The target is the terminase small subunit from Devosia.

Target sequence: MSDEAHGRLVEIKTKFYNEAVKPGGVSRSGAQTAATRSVTAVKLQVEQQLDACVTPLADALRNWPIADMAKSCEQASQVRDLAGLADMHLLTEVAMHSFDCLDAVLIDGAGMERAEAVCYADALVFARQHRGSNLELFRPLLKDLESLTTLVIQRNKKTA

Starting binder sequence: DDPAVLVKVNLKMAIVDLASVDFVNTDDPEEKKRLAQIVKTNLQSLIDILEKYGSSQPRVRSLVTEHFKSLDPDVIEKVYAQ

Predicted starting complex, target first:
Amino acid sequence: MSDEAHGRLVEIKTKFYNEAVKPGGVSRSGAQTAATRSVTAVKLQVEQQLDACVTPLADALRNWPIADMAKSCEQASQVRDLAGLADMHLLTEVAMHSFDCLDAVLIDGAGMERAEAVCYADALVFARQHRGSNLELFRPLLKDLESLTTLVIQRNKKTA
Amino acid sequence: DDPAVLVKVNLKMAIVDLASVDFVNTDDPEEKKRLAQIVKTNLQSLIDILEKYGSSQPRVRSLVTEHFKSLDPDVIEKVYAQ
């Protein structure tokens, strides 16, 4: 799903750019404006949907324990999918860890602490605001999020 | 040692680094002030974390200390002059 949607977005952007930069077009300015308007509309729609999920998910995590766990798990899944569609790789990874952790809480009754939940909220907000494509700069953050998620998941197995 | 503290440290270090780069690369005085405040706030948070956890969590101490050593003193001086 997200790989197919990602391919469509890249293809659309490339097609519009190529038409806009052709010499001798009927109106280079008009073609550039139309292409920019179309790309901007799609980008704005994705960003609006991301904010509709990220903001309430982060708020719910900061107010741990979460009142509606199923909704928060769905929001984490939606952030992952929308971020993947938009090539926001850091946010995709952060949302994946957030989902895995919240799913373990929901399904297995995991006990997560407020300080731990705030870490996911902070990471989600940070990742939403930073659209850099160089994931290597954030490998230490992602490694520590993975460790935190593993800790939460393993904590449940010991209590069961 | 505590993954939650390490996550917080890595986030704040990343925020400092990215805001510092943006601070150097912008000419807008209002944007420079905003970015400088972000850098100062997050550096203070890292200092607070070091004071609280540095004696008991060697990895936290090492990460924060090495990050402070990696900062460009010319950039930091300009940030604090804002």
């Amino acid at each position: 799903m997200s790989d197919e949607a990602h391919g469509r977005l890249v293809e659309i952007k490339t097609k519009f750019y190529n038409e806009a930069v052709k010499p001798g077009g009927v109106s280079r300015s008009g073609a550039q404006t139309a292409a920019t308007r179309s790309v901007t509309a799609v980008k704005l729609q994705v960003e609006q949907q991301l904010d509709a999920c990220v903001t309430p998910l982060a708020d719910a995590l900061r107010n741990w324990p979460i009142a509606d766990m199923a909704k928060s798990c769905e929001q984490a899944s939606q952030v992952r999918d929308l971020a993947g569609l938009a090539d926001m790789h850091l946010l995709t990874e952060v949302a994946m860890h957030s989902f895995d952790c919240l799913d373990a809480v929901l399904i297995d009754g995991a006990g997560m602490e407020r300080a731990e939940a705030v870490c996911y909220a902070d990471a989600l907000v940070f990742a939403r605001q930073h659209r850099g494509s160089n994931l290597e700069l954030f490998r230490p953050l992602l490694k520590d999020l993975e460790s935190l998620t593993t800790l939460v998941i393993q904590r449940n197995k010991k209590t069961a | 040692d505590d993954p939650a503290v390490l996550v917080k440290v890595n986030l704040k270090m990343a925020i400092v680094d990215l805001a510092s780069v943006d601070f150097v690369n912008t000419d807008d005085p209002e944007e420079k002030k905003r970015l400088a405040q972000i850098v100062k706030t997050n550096l203070q948070s890292l200092i607070d974390i070091l004071e609280k956890y540095g004696s008991s969590q060697p990895r936290v101490r090492s990460l924060v200390t090495e990050h402070f050593k990696s900062l460009d003193p010319d950039v930091i001086e300009k940030v604090y002059a804002q």

All structures here are models, so every effect on binding is a prediction drawn from them and not a measurement.

## Step 1: L11N

The binder swap L11N ranks far worse than the starting design, which remains the baseline. L11, on the binder's first helix, rests against target D122, A123, F126 and L141, whereas the asparagine variant cannot be placed reliably on the target. This largely nonpolar patch probably suits both the shape and the hydrophobicity of leucine.

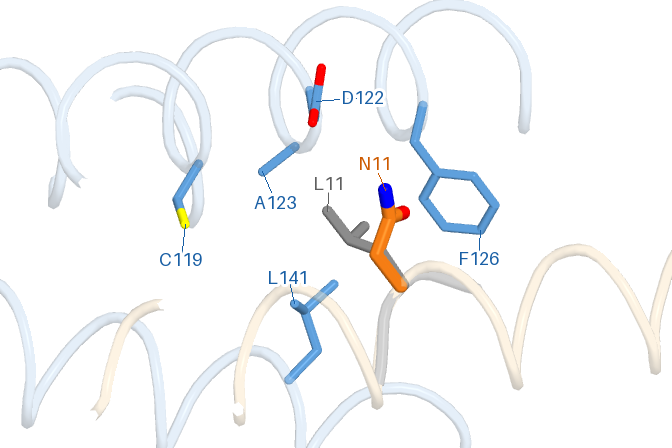
L11N laid onto the baseline pose, with the old side chain gray, the new one orange, and target residues including A123, F126 and L141 blue. Only one of the repeated predictions is pictured each time, with dashes for its possible hydrogen bonds; only those that persist from model to model count as bonds in the text.

## Step 2: L18N

L18N is computed to be unfavorable and is dropped. Farther along the first helix, L18 lies against target F126, H130 and F138, which asparagine only grazes. A small polar amide likely covers these aromatic rings less well than a hydrophobic side chain does.

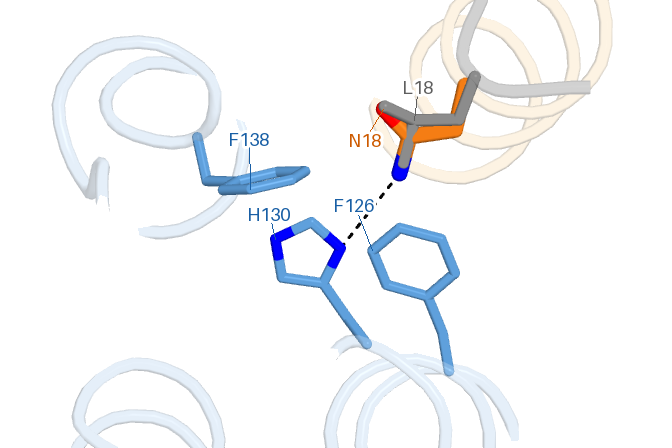
L18N beside target F126, H130 and F138.

## Step 3: A4L and L11R

Together, A4L and L11R rank far worse, and neither is kept. In the baseline, A4 skims target E116, C119 and L148, while L11 occupies the patch around target F126 and L141. The double variant has no dependable binding pose. Burying a long, charged arginine is a plausible cause, but the effects of the two swaps cannot be separated.

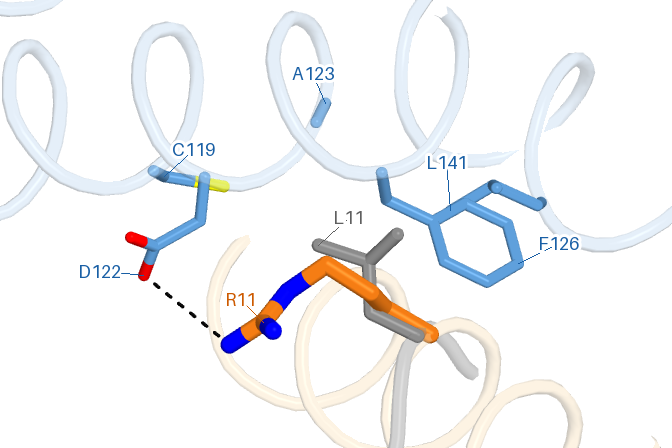
L11R with target C119, D122, A123, F126 and L141.

## Step 4: N10Q

With N10Q the design ranks far better and becomes the new baseline. N10 contacts target P140 and L141 and forms a hydrogen bond with target D144. Glutamine preserves these interactions and also packs against D144, while binder V7 gains contact with target L148. The extra methylene apparently lets the same amide group hold its hydrogen bond in a closer-fitting interface.

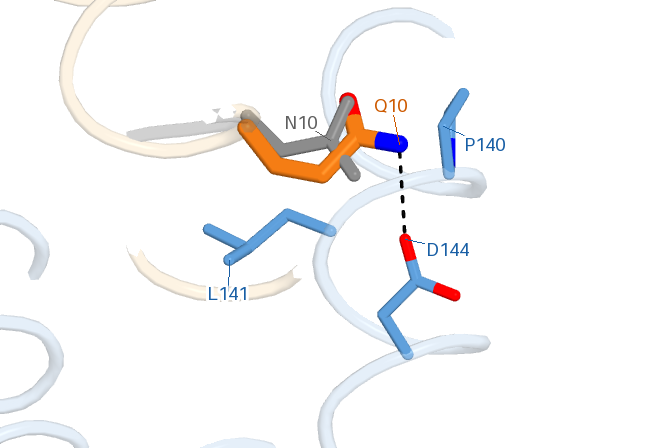
N10Q near target P140, L141 and D144.

## Step 5: A4W

A4W is computed to be strongly unfavorable, so alanine stays. A4, near the start of the first helix, now rests against target E116, and with tryptophan the binder's placement becomes uncertain. The fused indole rings may fit poorly here, although the contacts do not establish a cause.

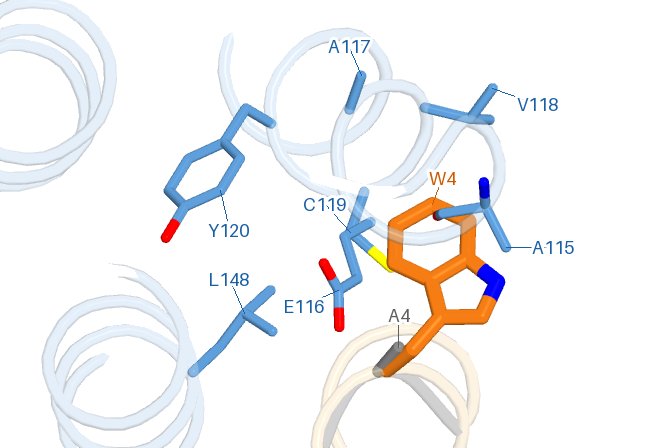
A4W laid onto the baseline pose, near target residues including E116, C119 and L148.

## Step 6: V7A

The V7A variant ranks far worse, leaving the baseline unchanged. V7 nestles among target C119, D144, L145 and L148, whereas alanine only brushes target L141, D144 and L145. Binder L11 also loses target A123, and R59, on the binder's third helix, loses its salt bridge to target D144. Binder A14 trades target F126 for F138, and binder A4 gains target L148. These scattered changes suggest that valine's branched side chain helps seat the whole helix.

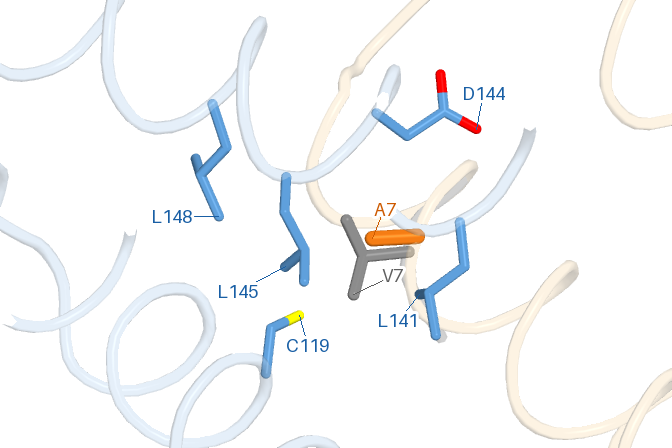
V7A among target C119, L141, D144, L145 and L148.

## Step 7: Q10Y and A14S

Combining Q10Y with A14S is computed to be unfavorable, and both are discarded. Y10 retains target P140 but gives up L141 and D144, including the hydrogen bond, while S14 meets target F126 as alanine does. The pose shifts: binder V7 exchanges target L148 for L141, and binder A4 and L18 reach target L148 and F16, respectively. The lost glutamine interactions offer a likely explanation, though serine may contribute.

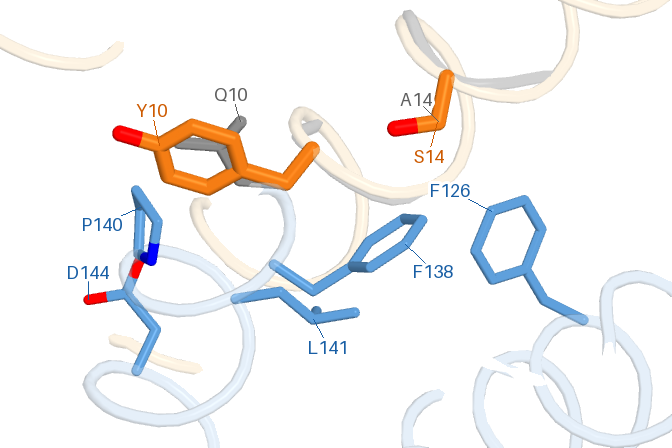
Q10Y and A14S with target F126, F138, P140, L141 and D144, the old binder laid onto the new pose.

## Step 8: L11W

L11W ranks far worse and is set aside. Leucine's fit against target D122, A123, F126 and L141 gives way to a complex that cannot be modeled with confidence. Hydrophobicity alone seems insufficient here, and tryptophan is probably too bulky for the space.

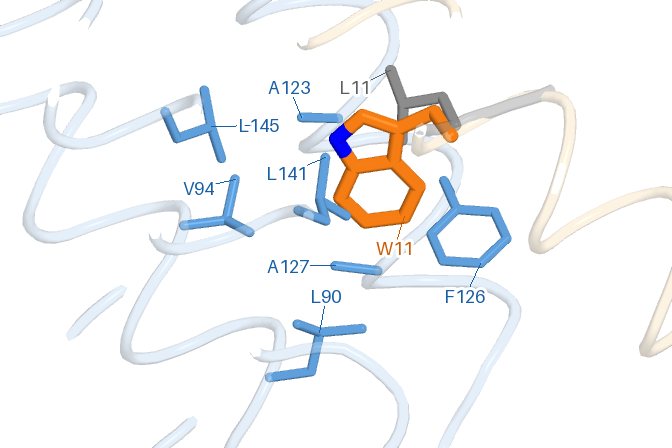
L11W laid onto the baseline pose, among target residues including A123, F126, L141 and L145.

## Step 9: L11D

The effect of L11D is computed to be strongly unfavorable, so the baseline keeps leucine. No reliable pose emerges for the variant. Aspartate is close to leucine in size, but it would bury a charge against target F126 and L141, next to the like charge of target D122. Both loss of hydration and repulsion could count against it.

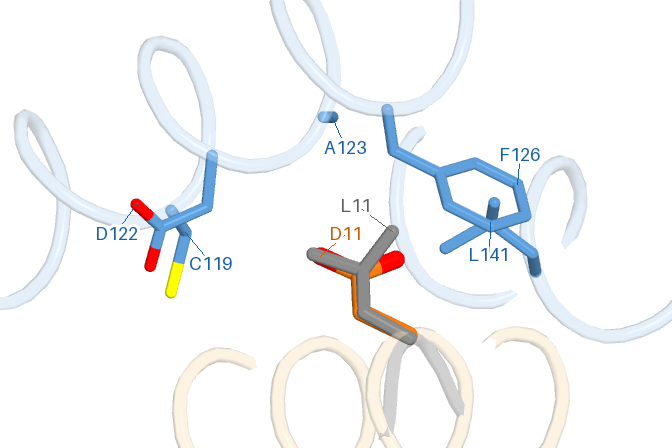
L11D laid onto the baseline pose, with target C119, D122, A123, F126 and L141.

## Step 10: I15E and T65E

The pair I15E and T65E ranks better, and both swaps enter the baseline. E15 leans on target F126 as isoleucine does, presumably through its methylene groups. Binder position 65, on the third helix, has no persistent target contact before or after. The contacts do not explain the gain, and neither swap can be credited alone.

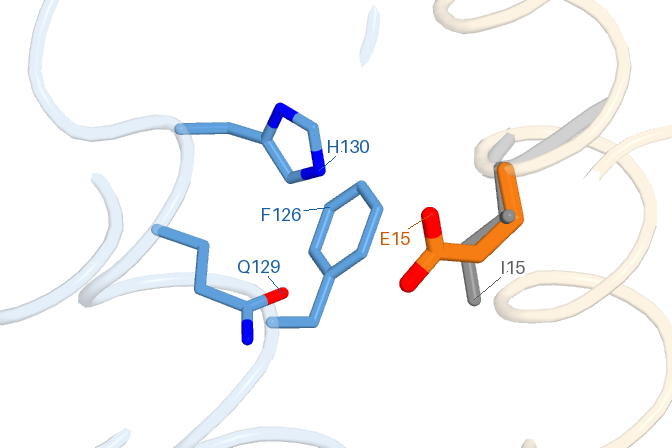
I15E beside target F126, Q129 and H130.

## Step 11: L11Y

Introducing L11Y makes the design rank far worse, and the swap is not retained. Tyrosine keeps contact with target D122, F126 and L141 and adds a hydrogen bond to D122, but it loses target A123 and the pose shifts. The new bond apparently cannot repay the cost of accommodating a ring where leucine fits.

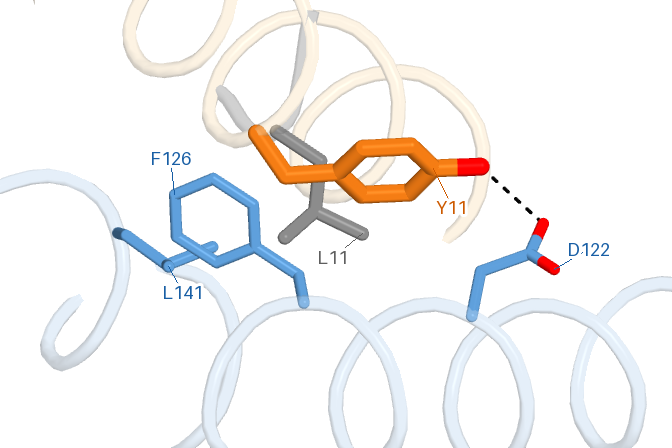
L11Y with target D122, F126 and L141, the old binder laid onto the new pose.

## Step 12: E15D and L18F

E15D with L18F ranks about the same as the baseline, which stands. The shorter D15 scarcely reaches target F126, F18 keeps leucine's contacts with target F126, H130 and F138, and binder V7 loses target L148. From this step alone, the swaps could be individually neutral or could offset each other.

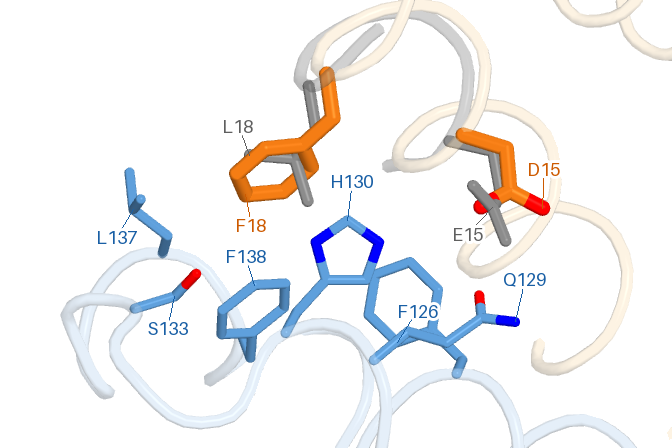
E15D and L18F near target residues including F126, H130 and F138.

## Step 13: L18F

On its own, L18F is computed to be roughly neutral and is not adopted. Phenylalanine again covers target F126, H130 and F138, and binder V7 again loses target L148. Position 18 thus appears to accept either hydrophobic side chain. Comparison with the previous step suggests that E15D also matters little, at least alongside F18.

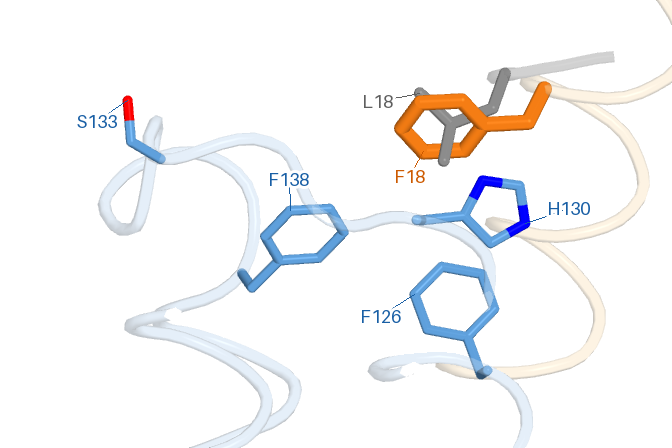
L18F with target F126, H130, S133 and F138.

## Step 14: A14L

A14L is computed to be favorable and joins the baseline. Alanine contacts only target F126, whereas leucine extends to target L137, F138 and L141 as well. Binder L18 gives up target F138, but filling the hydrophobic space around position 14 probably outweighs that loss.

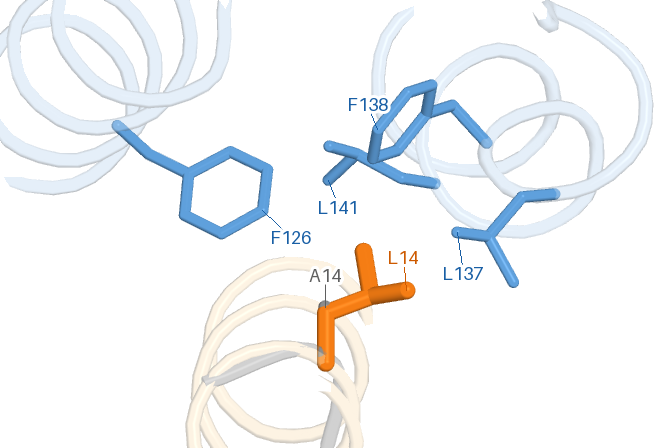
A14L among target F126, L137, F138 and L141.

## Step 15: A4Y

The A4Y variant ranks about level with the baseline, so A4 is retained. Tyrosine keeps alanine's contact with target E116 and adds target A115, C119 and L148, yet this wider coverage brings no predicted benefit. Its tolerance suggests that the penalty for tryptophan reflects that residue's particular size or shape, since there is room for a smaller ring.

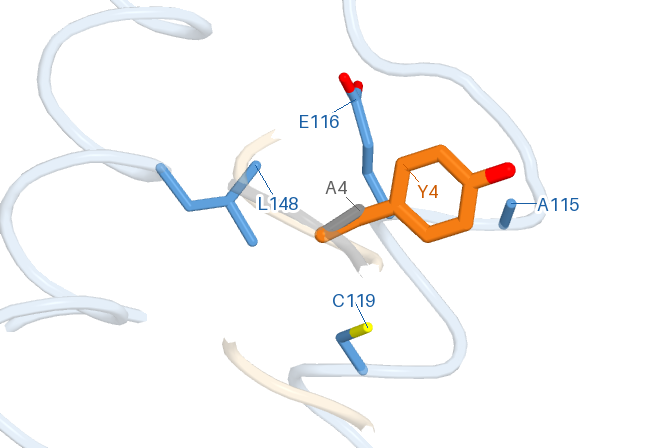
A4Y beside target A115, E116, C119 and L148.

## The resulting design

The best design carries N10Q, A14L, I15E and T65E. It ranks far better than the start, and its interface is predicted with confidence.

Final binder sequence: DDPAVLVKVQLKMLEVDLASVDFVNTDDPEEKKRLAQIVKTNLQSLIDILEKYGSSQPRVRSLVEEHFKSLDPDVIEKVYAQ

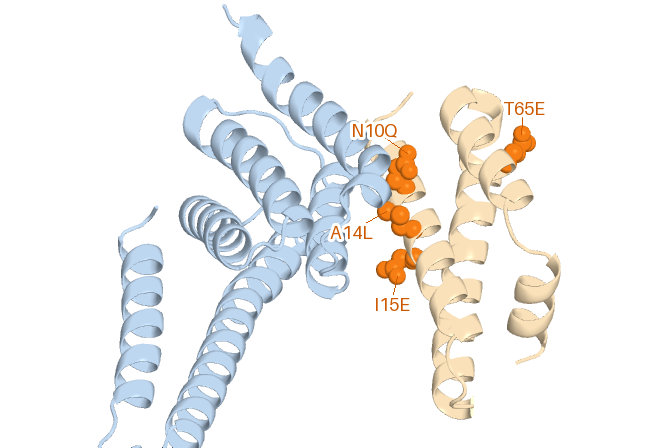
The final complex, with the target pale blue, the binder pale orange, and the side chains changed by N10Q, A14L, I15E and T65E as orange spheres.

The predictions favor a binder helix that lays aliphatic side chains along the target surface running from F126 and F138 through L141 to L145 and L148. Binder V7 and L11 are central, with leucine preferred to alanine at position 14 and either leucine or phenylalanine suitable at 18. Target D144 is the main polar partner, taking a hydrogen bond from binder Q10 and a salt bridge from binder R59. Binder P3 and L6 add packing but remain untested, and glutamates at 15 and 65 are supported only as a pair.

On the binder, the predictions argue against polar, charged or large aromatic replacements for L11, alanine at position 7, asparagine at 18 and tryptophan at 4. They favor added bulk where it fills hydrophobic space while leaving the helix in its seat.